The surface this binder covers on LpqV, a protein from Mycobacteriaceae, brings together both ends of the target chain: a loop and helix near the N-terminus, and the final helix with the short tail that follows it. The binder is a 94-residue helical miniprotein.

Target sequence: MTTAVGAPAESTEDDYFQACMAARTWMEQRGDDLRVQIEPYLAMVQSTQSAGPATFGAPWSELSAGQQSAVIVAVEAAADRMCG

Starting binder: SLEGFRRAVEAFKRLARKKGLENTPLVKEAFRVMADFLSGKASSEELHSVFRRLVAADEAFRSEVARLIYLLHKYAGSPEAERAAEVVREVARQ

Every structure and every change in binding described here comes from computation, not measurement.

At the start, the binder's third helix sets His48 and Arg52 against the target's Asp80. Its Phe51 and Val55, along with Val65, Ala66 and Ile69 from the fourth helix, surround the target's Met82. Further along that helix, Tyr70 and His73 reach the target's Tyr16 and Val73, respectively. Each variant is built on the best design so far, the template, and compared with it. Substitutions are always in the binder.

As a result of R62F, predicted affinity falls sharply. The binder's Arg62, on the fourth helix, hydrogen-bonds to the backbone of the target's Asp80 and Arg81, whereas the phenylalanine variant cannot be placed reliably on the target. A rigid, nonpolar ring is probably a poor partner for this stretch of exposed backbone. The starting design remains the template.

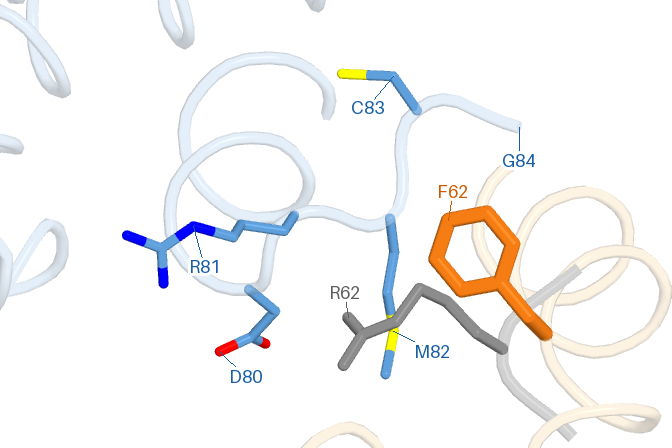
R62F beside the target's Asp80 to Gly84, with the old side chain in gray, the new one in orange and target residues in blue. Dashes in these pictures mark polar contacts in a single prediction; the text counts only contacts that most of the models share.

When introduced into this binder, Y70F improves predicted binding. The binder's Tyr70 lies against the target's Glu13 and Tyr16 and hydrogen-bonds to the Glu13 backbone. Phenylalanine gives up that bond, keeps both packing contacts and adds the target's Thr12. The ring appears to be what counts, and it may settle more comfortably without a hydroxyl to accommodate. This variant becomes the template.

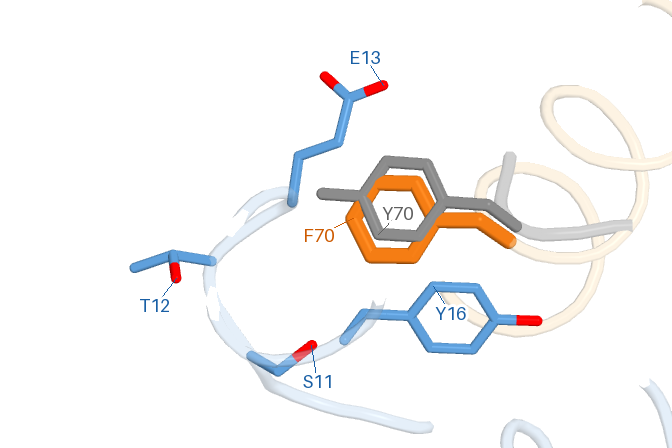
Y70F with the target's Ser11, Thr12, Glu13 and Tyr16.

The affinity predicted for R52H, F70M and K74E together trails far behind the template's. The binder's Arg52 forms a salt bridge with the target's Asp80, while histidine only grazes the target's Met82. Met70 still meets the target's Glu13 and Tyr16 but misses Thr12, and position 74 merely brushes the target's Pro8 and Ala9 as either lysine or glutamate. The lost salt bridge and lost ring are both plausible causes. None of the three is kept.

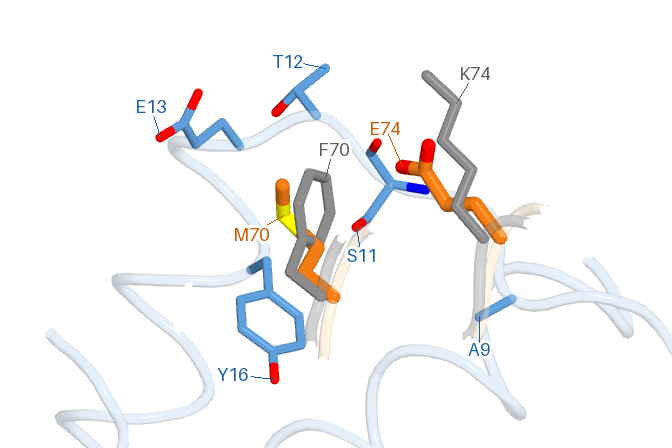
F70M and K74E near the target's Ala9, Thr12, Glu13 and Tyr16.

With I69A and F70M, computed affinity drops steeply, and no dependable binding arrangement emerges. In the template, the binder's Ile69 fits against the target's Ala77 and Met82, right beside the Phe70 contact. Shortening one side chain and replacing the other's ring with a flexible chain presumably weakens the hydrophobic middle of the interface, though the two effects cannot be separated. The template stands.

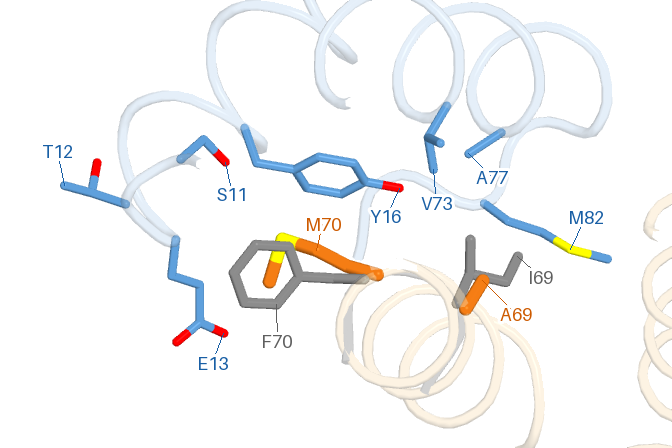
I69A and F70M, laid onto the earlier design's pose, with the target's Glu13, Tyr16, Ala77 and Met82.

Introducing R62Q, V65R and A66S is predicted to impair binding severely. The original arginine bonds to the target's backbone, the valine touches its Met82, and the alanine now touches its Met82 and Cys83. The variant's position on the target is uncertain, so its new contacts are unknown. Putting a charge and a hydroxyl beside a methionine may be costly, but the glutamine could also contribute. All three are dropped.

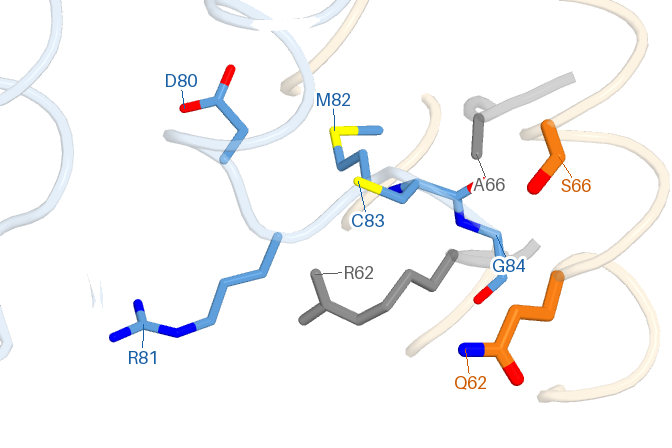
R62Q and A66S alongside the target's Asp80 to Gly84.

The modelled affinity conferred by F70L and H73R is far below the template's. Besides the Phe70 ring, this pair removes the binder's His73, which rests on the target's Val73 and makes a main-chain hydrogen bond with the target's Ala9. No convincing complex results. Leucine may cover the aromatic site poorly, or arginine may be ill suited next to a valine. Neither is carried forward.

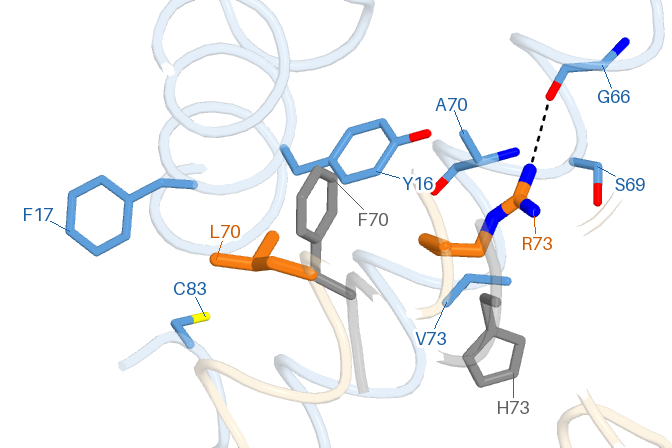
F70L and H73R with the target's Tyr16, Phe17 and Val73.

As a result of F70A and K74W, expected affinity decreases greatly, again without a well-defined complex. A methyl group cannot span the target's Thr12, Glu13 and Tyr16 as the binder's Phe70 does. The binder's Lys74 only skims the N-terminal loop, and a tryptophan there evidently fails to rescue the variant and may add trouble of its own. The template is unchanged.

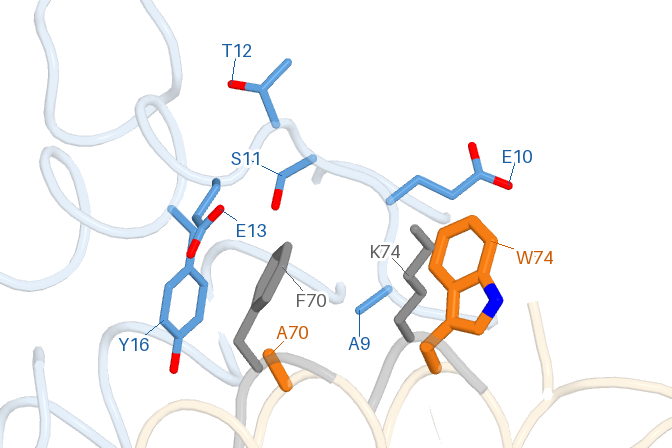
F70A and K74W next to the target's Ala9 to Glu13 and Tyr16.

Placed in the template, R62Y strongly impairs predicted binding. Where arginine bonds to the backbone of the target's Asp80 and Arg81, tyrosine bonds to that of Arg81 and Gly84 and leans on Arg81, Met82 and Gly84. These contacts look respectable and do not explain the loss. Taken with the phenylalanine result, it suggests that this position dislikes an aromatic ring, even one able to hydrogen-bond. The binder keeps Arg62.

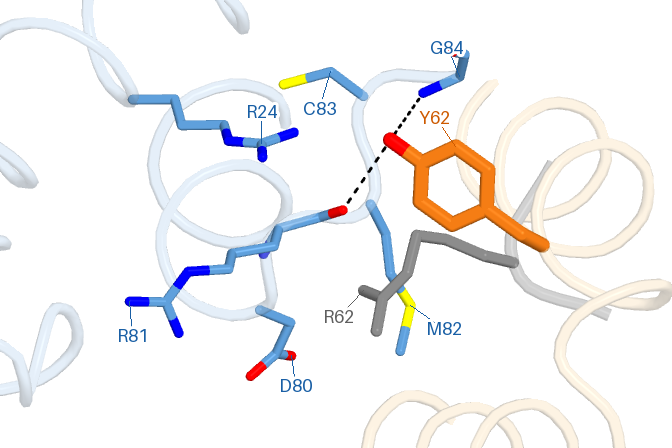
R62Y with the target's Arg24 and Asp80 to Gly84.

The affinity expected from E45D and V65E falls well short of the template's, and the binder finds no clear seat. Its Glu45, on the third helix, has no steady contact with the target, whereas its Val65 touches the target's Met82. Burying a carboxylate against methionine is expensive, making V65E the likelier culprit, although it is not tested alone. Both are discarded.

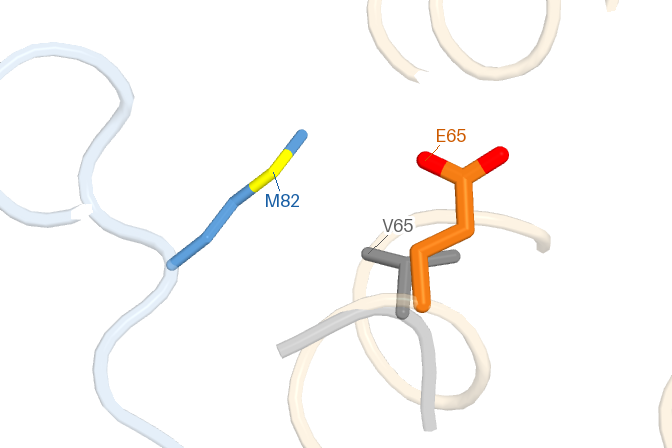
V65E beside the target's Met82.

With F51A, predicted affinity holds about level. Alanine still touches the target's Met82, as the third-helix phenylalanine does, although the binder's Ile69 loses contact with that methionine and its Phe70 with the target's Thr12. A large ring therefore seems dispensable on this side of Met82. With no gain to show, the template retains Phe51.

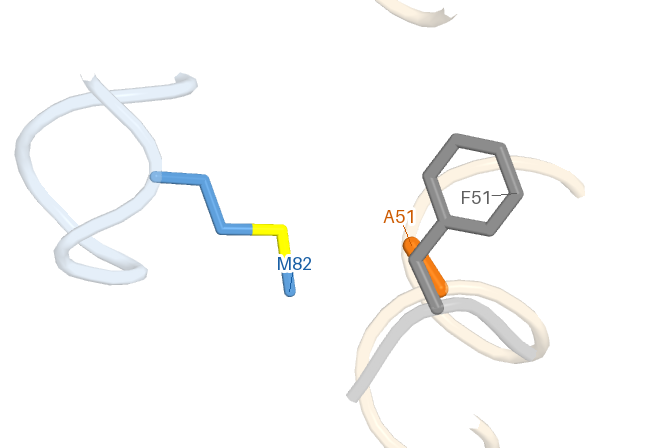
F51A beside the target's Met82.

Together, V65E, A66Y and S78L badly impair modelled binding and leave the binder's placement unresolved. The valine and alanine they replace sit against the target's Met82, and the serine, on the fifth helix, meets the target's Pro8. A charge by the methionine is again suspect, as is a bulky ring in place of a close-fitting alanine, but blame cannot be apportioned. The template stays.

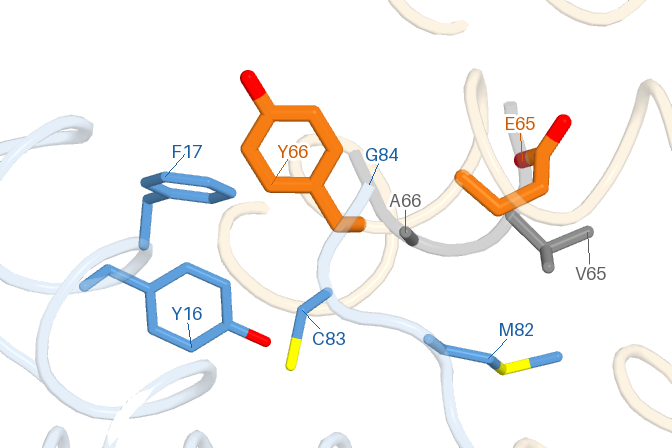
V65E and A66Y near the target's Tyr16, Phe17 and Met82 to Gly84.

The computed affinity with A66M and A76R is much lower than the template's. Methionine keeps the alanine's contacts with the target's Met82 and Cys83 and adds Gly84, while the binder's loop position 76 makes only glancing contact with the target's Pro8 before and after. Elsewhere, the binder's Arg62 gains contact with the target's Gly84 but loses its bond to Asp80, and its Phe70 leaves the target's Thr12. The longer side chain at 66 may be nudging the helix out of place. Neither substitution is kept.

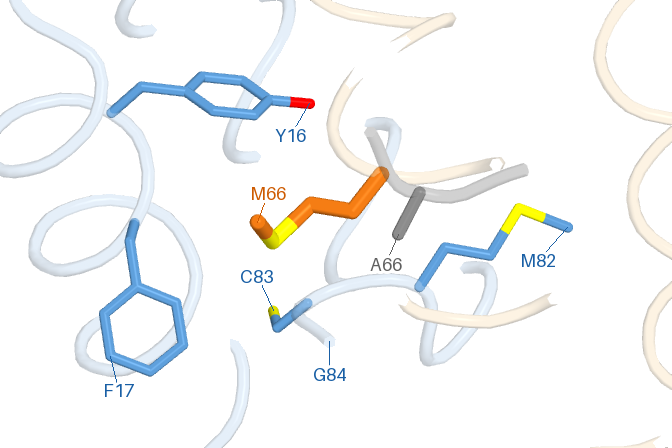
A66M with the target's Tyr16, Phe17 and Met82 to Gly84.

As a result of K74Q, A76P and S78A, predicted affinity increases. All three lie at the rim, facing the target's N-terminal loop. Gln74 brushes the target's Ser11 as well as Pro8 and Ala9, Pro76 brushes its Ala7 as well as Pro8, and Ala78 meets Pro8 more lightly than serine does. Such faint contacts hardly explain the gain. Proline may stiffen the binder's loop and alanine may favor its fifth helix, but both ideas are conjecture. All three enter the template.

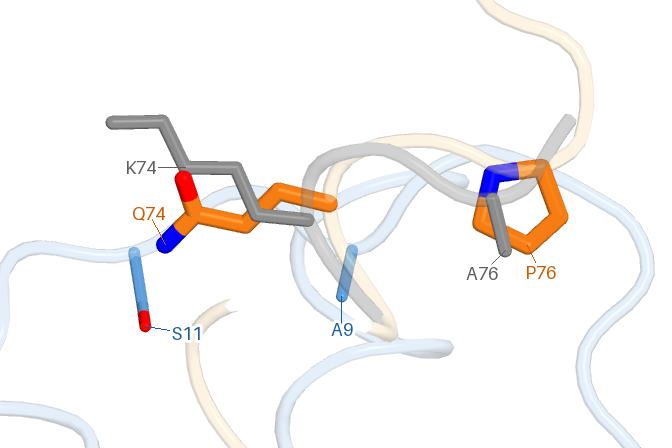
K74Q and A76P near the target's Ala9 and Ser11.

When introduced into this template, R62N and Y75A improve expected binding. The binder's backbone partners shift from the target's Asp80 and Arg81 to Arg81 and Gly84, and the asparagine also nestles against Gly84. Loop position 75 has no steady target contact as either residue. The binder's His48 and Val55 pick up contact with the target's Met82, while its Ala66 trades Met82 for the target's Phe17. A compact amide may let the tail sit more snugly, though Y75A could act indirectly through the binder's fold. Both are carried forward.

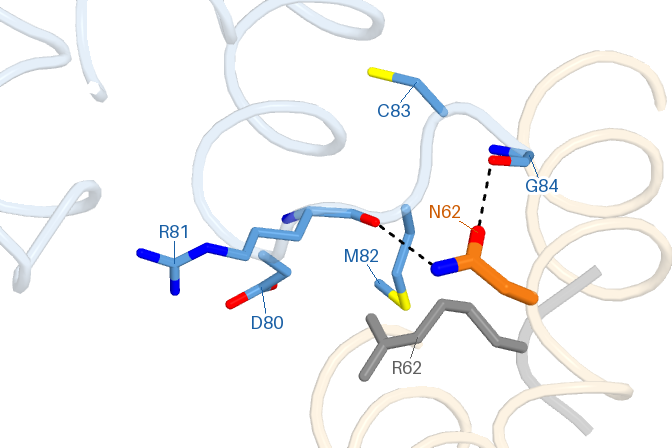
R62N with the target's Asp80 to Gly84.

The predicted affinity conferred by H48M, R52M and I69L trails the template's. Both methionines touch the target's Asp80, but neither replaces the histidine's hydrogen bond or the arginine's salt bridge to it. Leucine keeps the target's Ala77 and loses Met82, which also slips from the binder's Val65. New contacts from the binder's Ser63 and Phe70 to the target's Gly84 and Phe17, respectively, do not compensate. Leaving an aspartate without polar partners is a likely cost, as is the looser hold on Met82. The template stands.

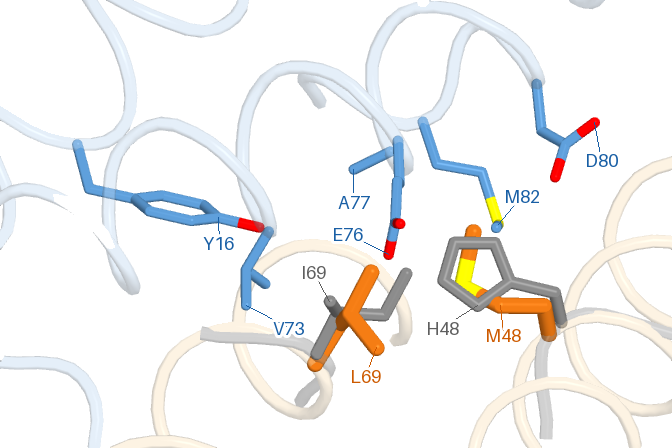
H48M and I69L with the target's Glu76, Ala77, Asp80 and Met82.

With V65I, A66T and R67E, modelled affinity decreases. Isoleucine has less contact with the target's Met82 than valine does. Threonine adds contacts and backbone hydrogen bonds to the target's Met82 and Gly84, but the binder's Arg67, which forms a salt bridge with the target's Glu13, gives way to a like charge. That repulsion may outweigh anything the threonine offers, though crowding at 65 and 66 is also possible. These substitutions are set aside.

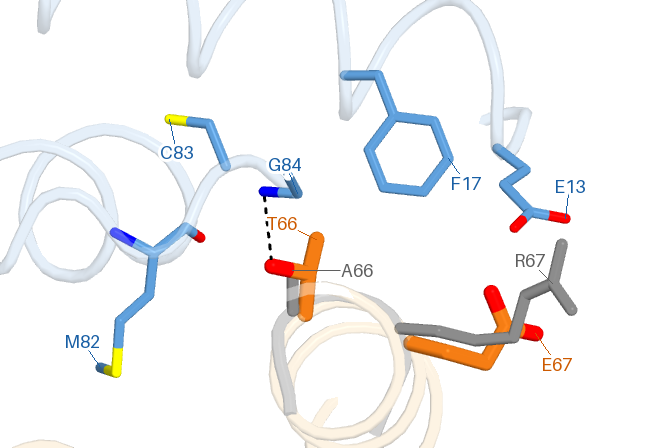
A66T and R67E with the target's Glu13, Phe17 and Met82 to Gly84.

Introducing A66F and H73R greatly weakens predicted binding. Phenylalanine adds the target's Tyr16 and Gly84 to the alanine's partners, Phe17 and Cys83. Arginine stays on the target's Val73 and gains a salt bridge with its Glu76, but the main-chain bond to its Ala9 disappears, and the binder's Ile69 parts from the target's Ala77. The ring may be wedging the helix away, although neither substitution is isolated. The template is kept.

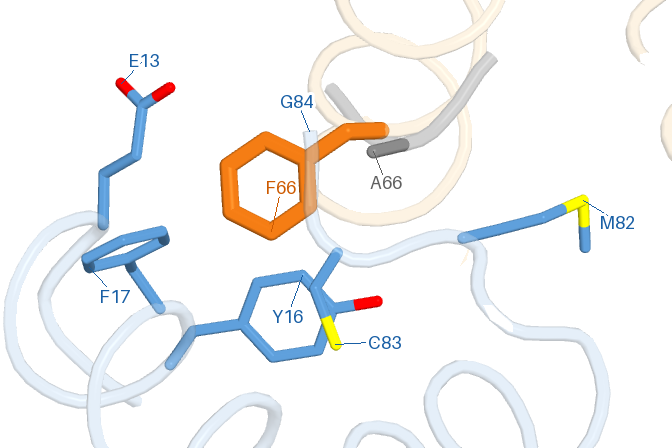
A66F with the target's Tyr16, Phe17 and Met82 to Gly84.

The affinity computed for N62E lies far below the template's. Glutamate forms a salt bridge with the target's Arg24 but loses the asparagine's bonds to the backbone of the target's Arg81 and Gly84, and the binder's Ala66 comes off the target's Phe17. A carboxylate cannot donate hydrogen bonds to backbone carbonyls, which probably matters more here than the new ion pair. The binder keeps Asn62.

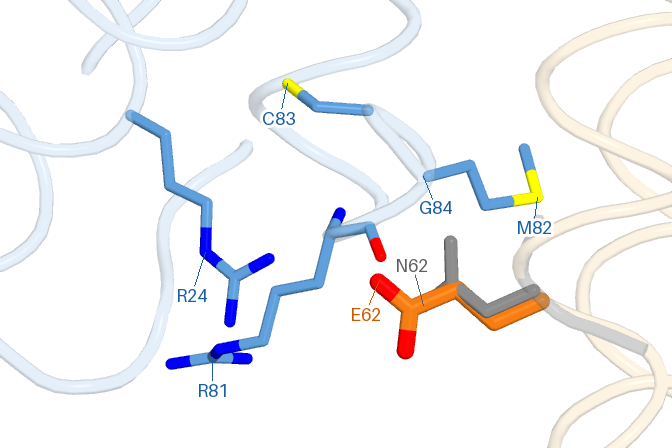
N62E with the target's Arg24 and Arg81 to Gly84.

The best design overall carries R62N, Y70F, K74Q, Y75A, A76P and S78A. It is predicted to bind far better than the starting design, with a confidently modelled interface.

Final binder: SLEGFRRAVEAFKRLARKKGLENTPLVKEAFRVMADFLSGKASSEELHSVFRRLVAADEAFNSEVARLIFLLHQAPGAPEAERAAEVVREVARQ

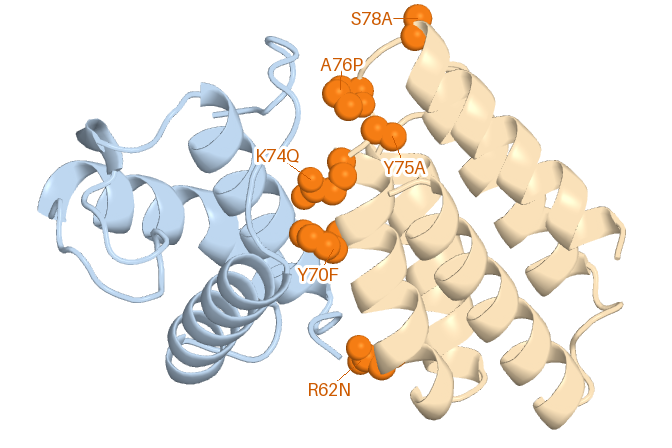
The whole final complex, with the target in pale blue, the binder in pale orange and side chains that differ from the start as orange spheres.

The predictions favor a binder that encloses the target's Met82 in nonpolar side chains, here Val55, Val65 and Ile69, with either phenylalanine or alanine serving at 51. They favor phenylalanine at binder position 70 against the target's Thr12, Glu13 and Tyr16, and a hydrogen-bond donor without a ring at 62 for the target's C-terminal backbone, with asparagine in the best design. Around this core, they favor keeping the binder's His48 and Arg52 for the target's Asp80, Arg67 for its Glu13, His73 against its Val73, and a small Ala66 by its Phe17 and Cys83. Gln74, Ala75, Pro76 and Ala78 suit the binder's rim, though their separate contributions are unknown.

The clearest things to avoid are aromatic or acidic side chains at binder position 62. Variants with a charge at 65, anything larger than alanine at 66 or no ring at 70 also fare poorly in the predictions, though always in combination with other substitutions. On this surface, added contacts and even new salt bridges are no guarantee of better predicted binding when the existing fit is disturbed.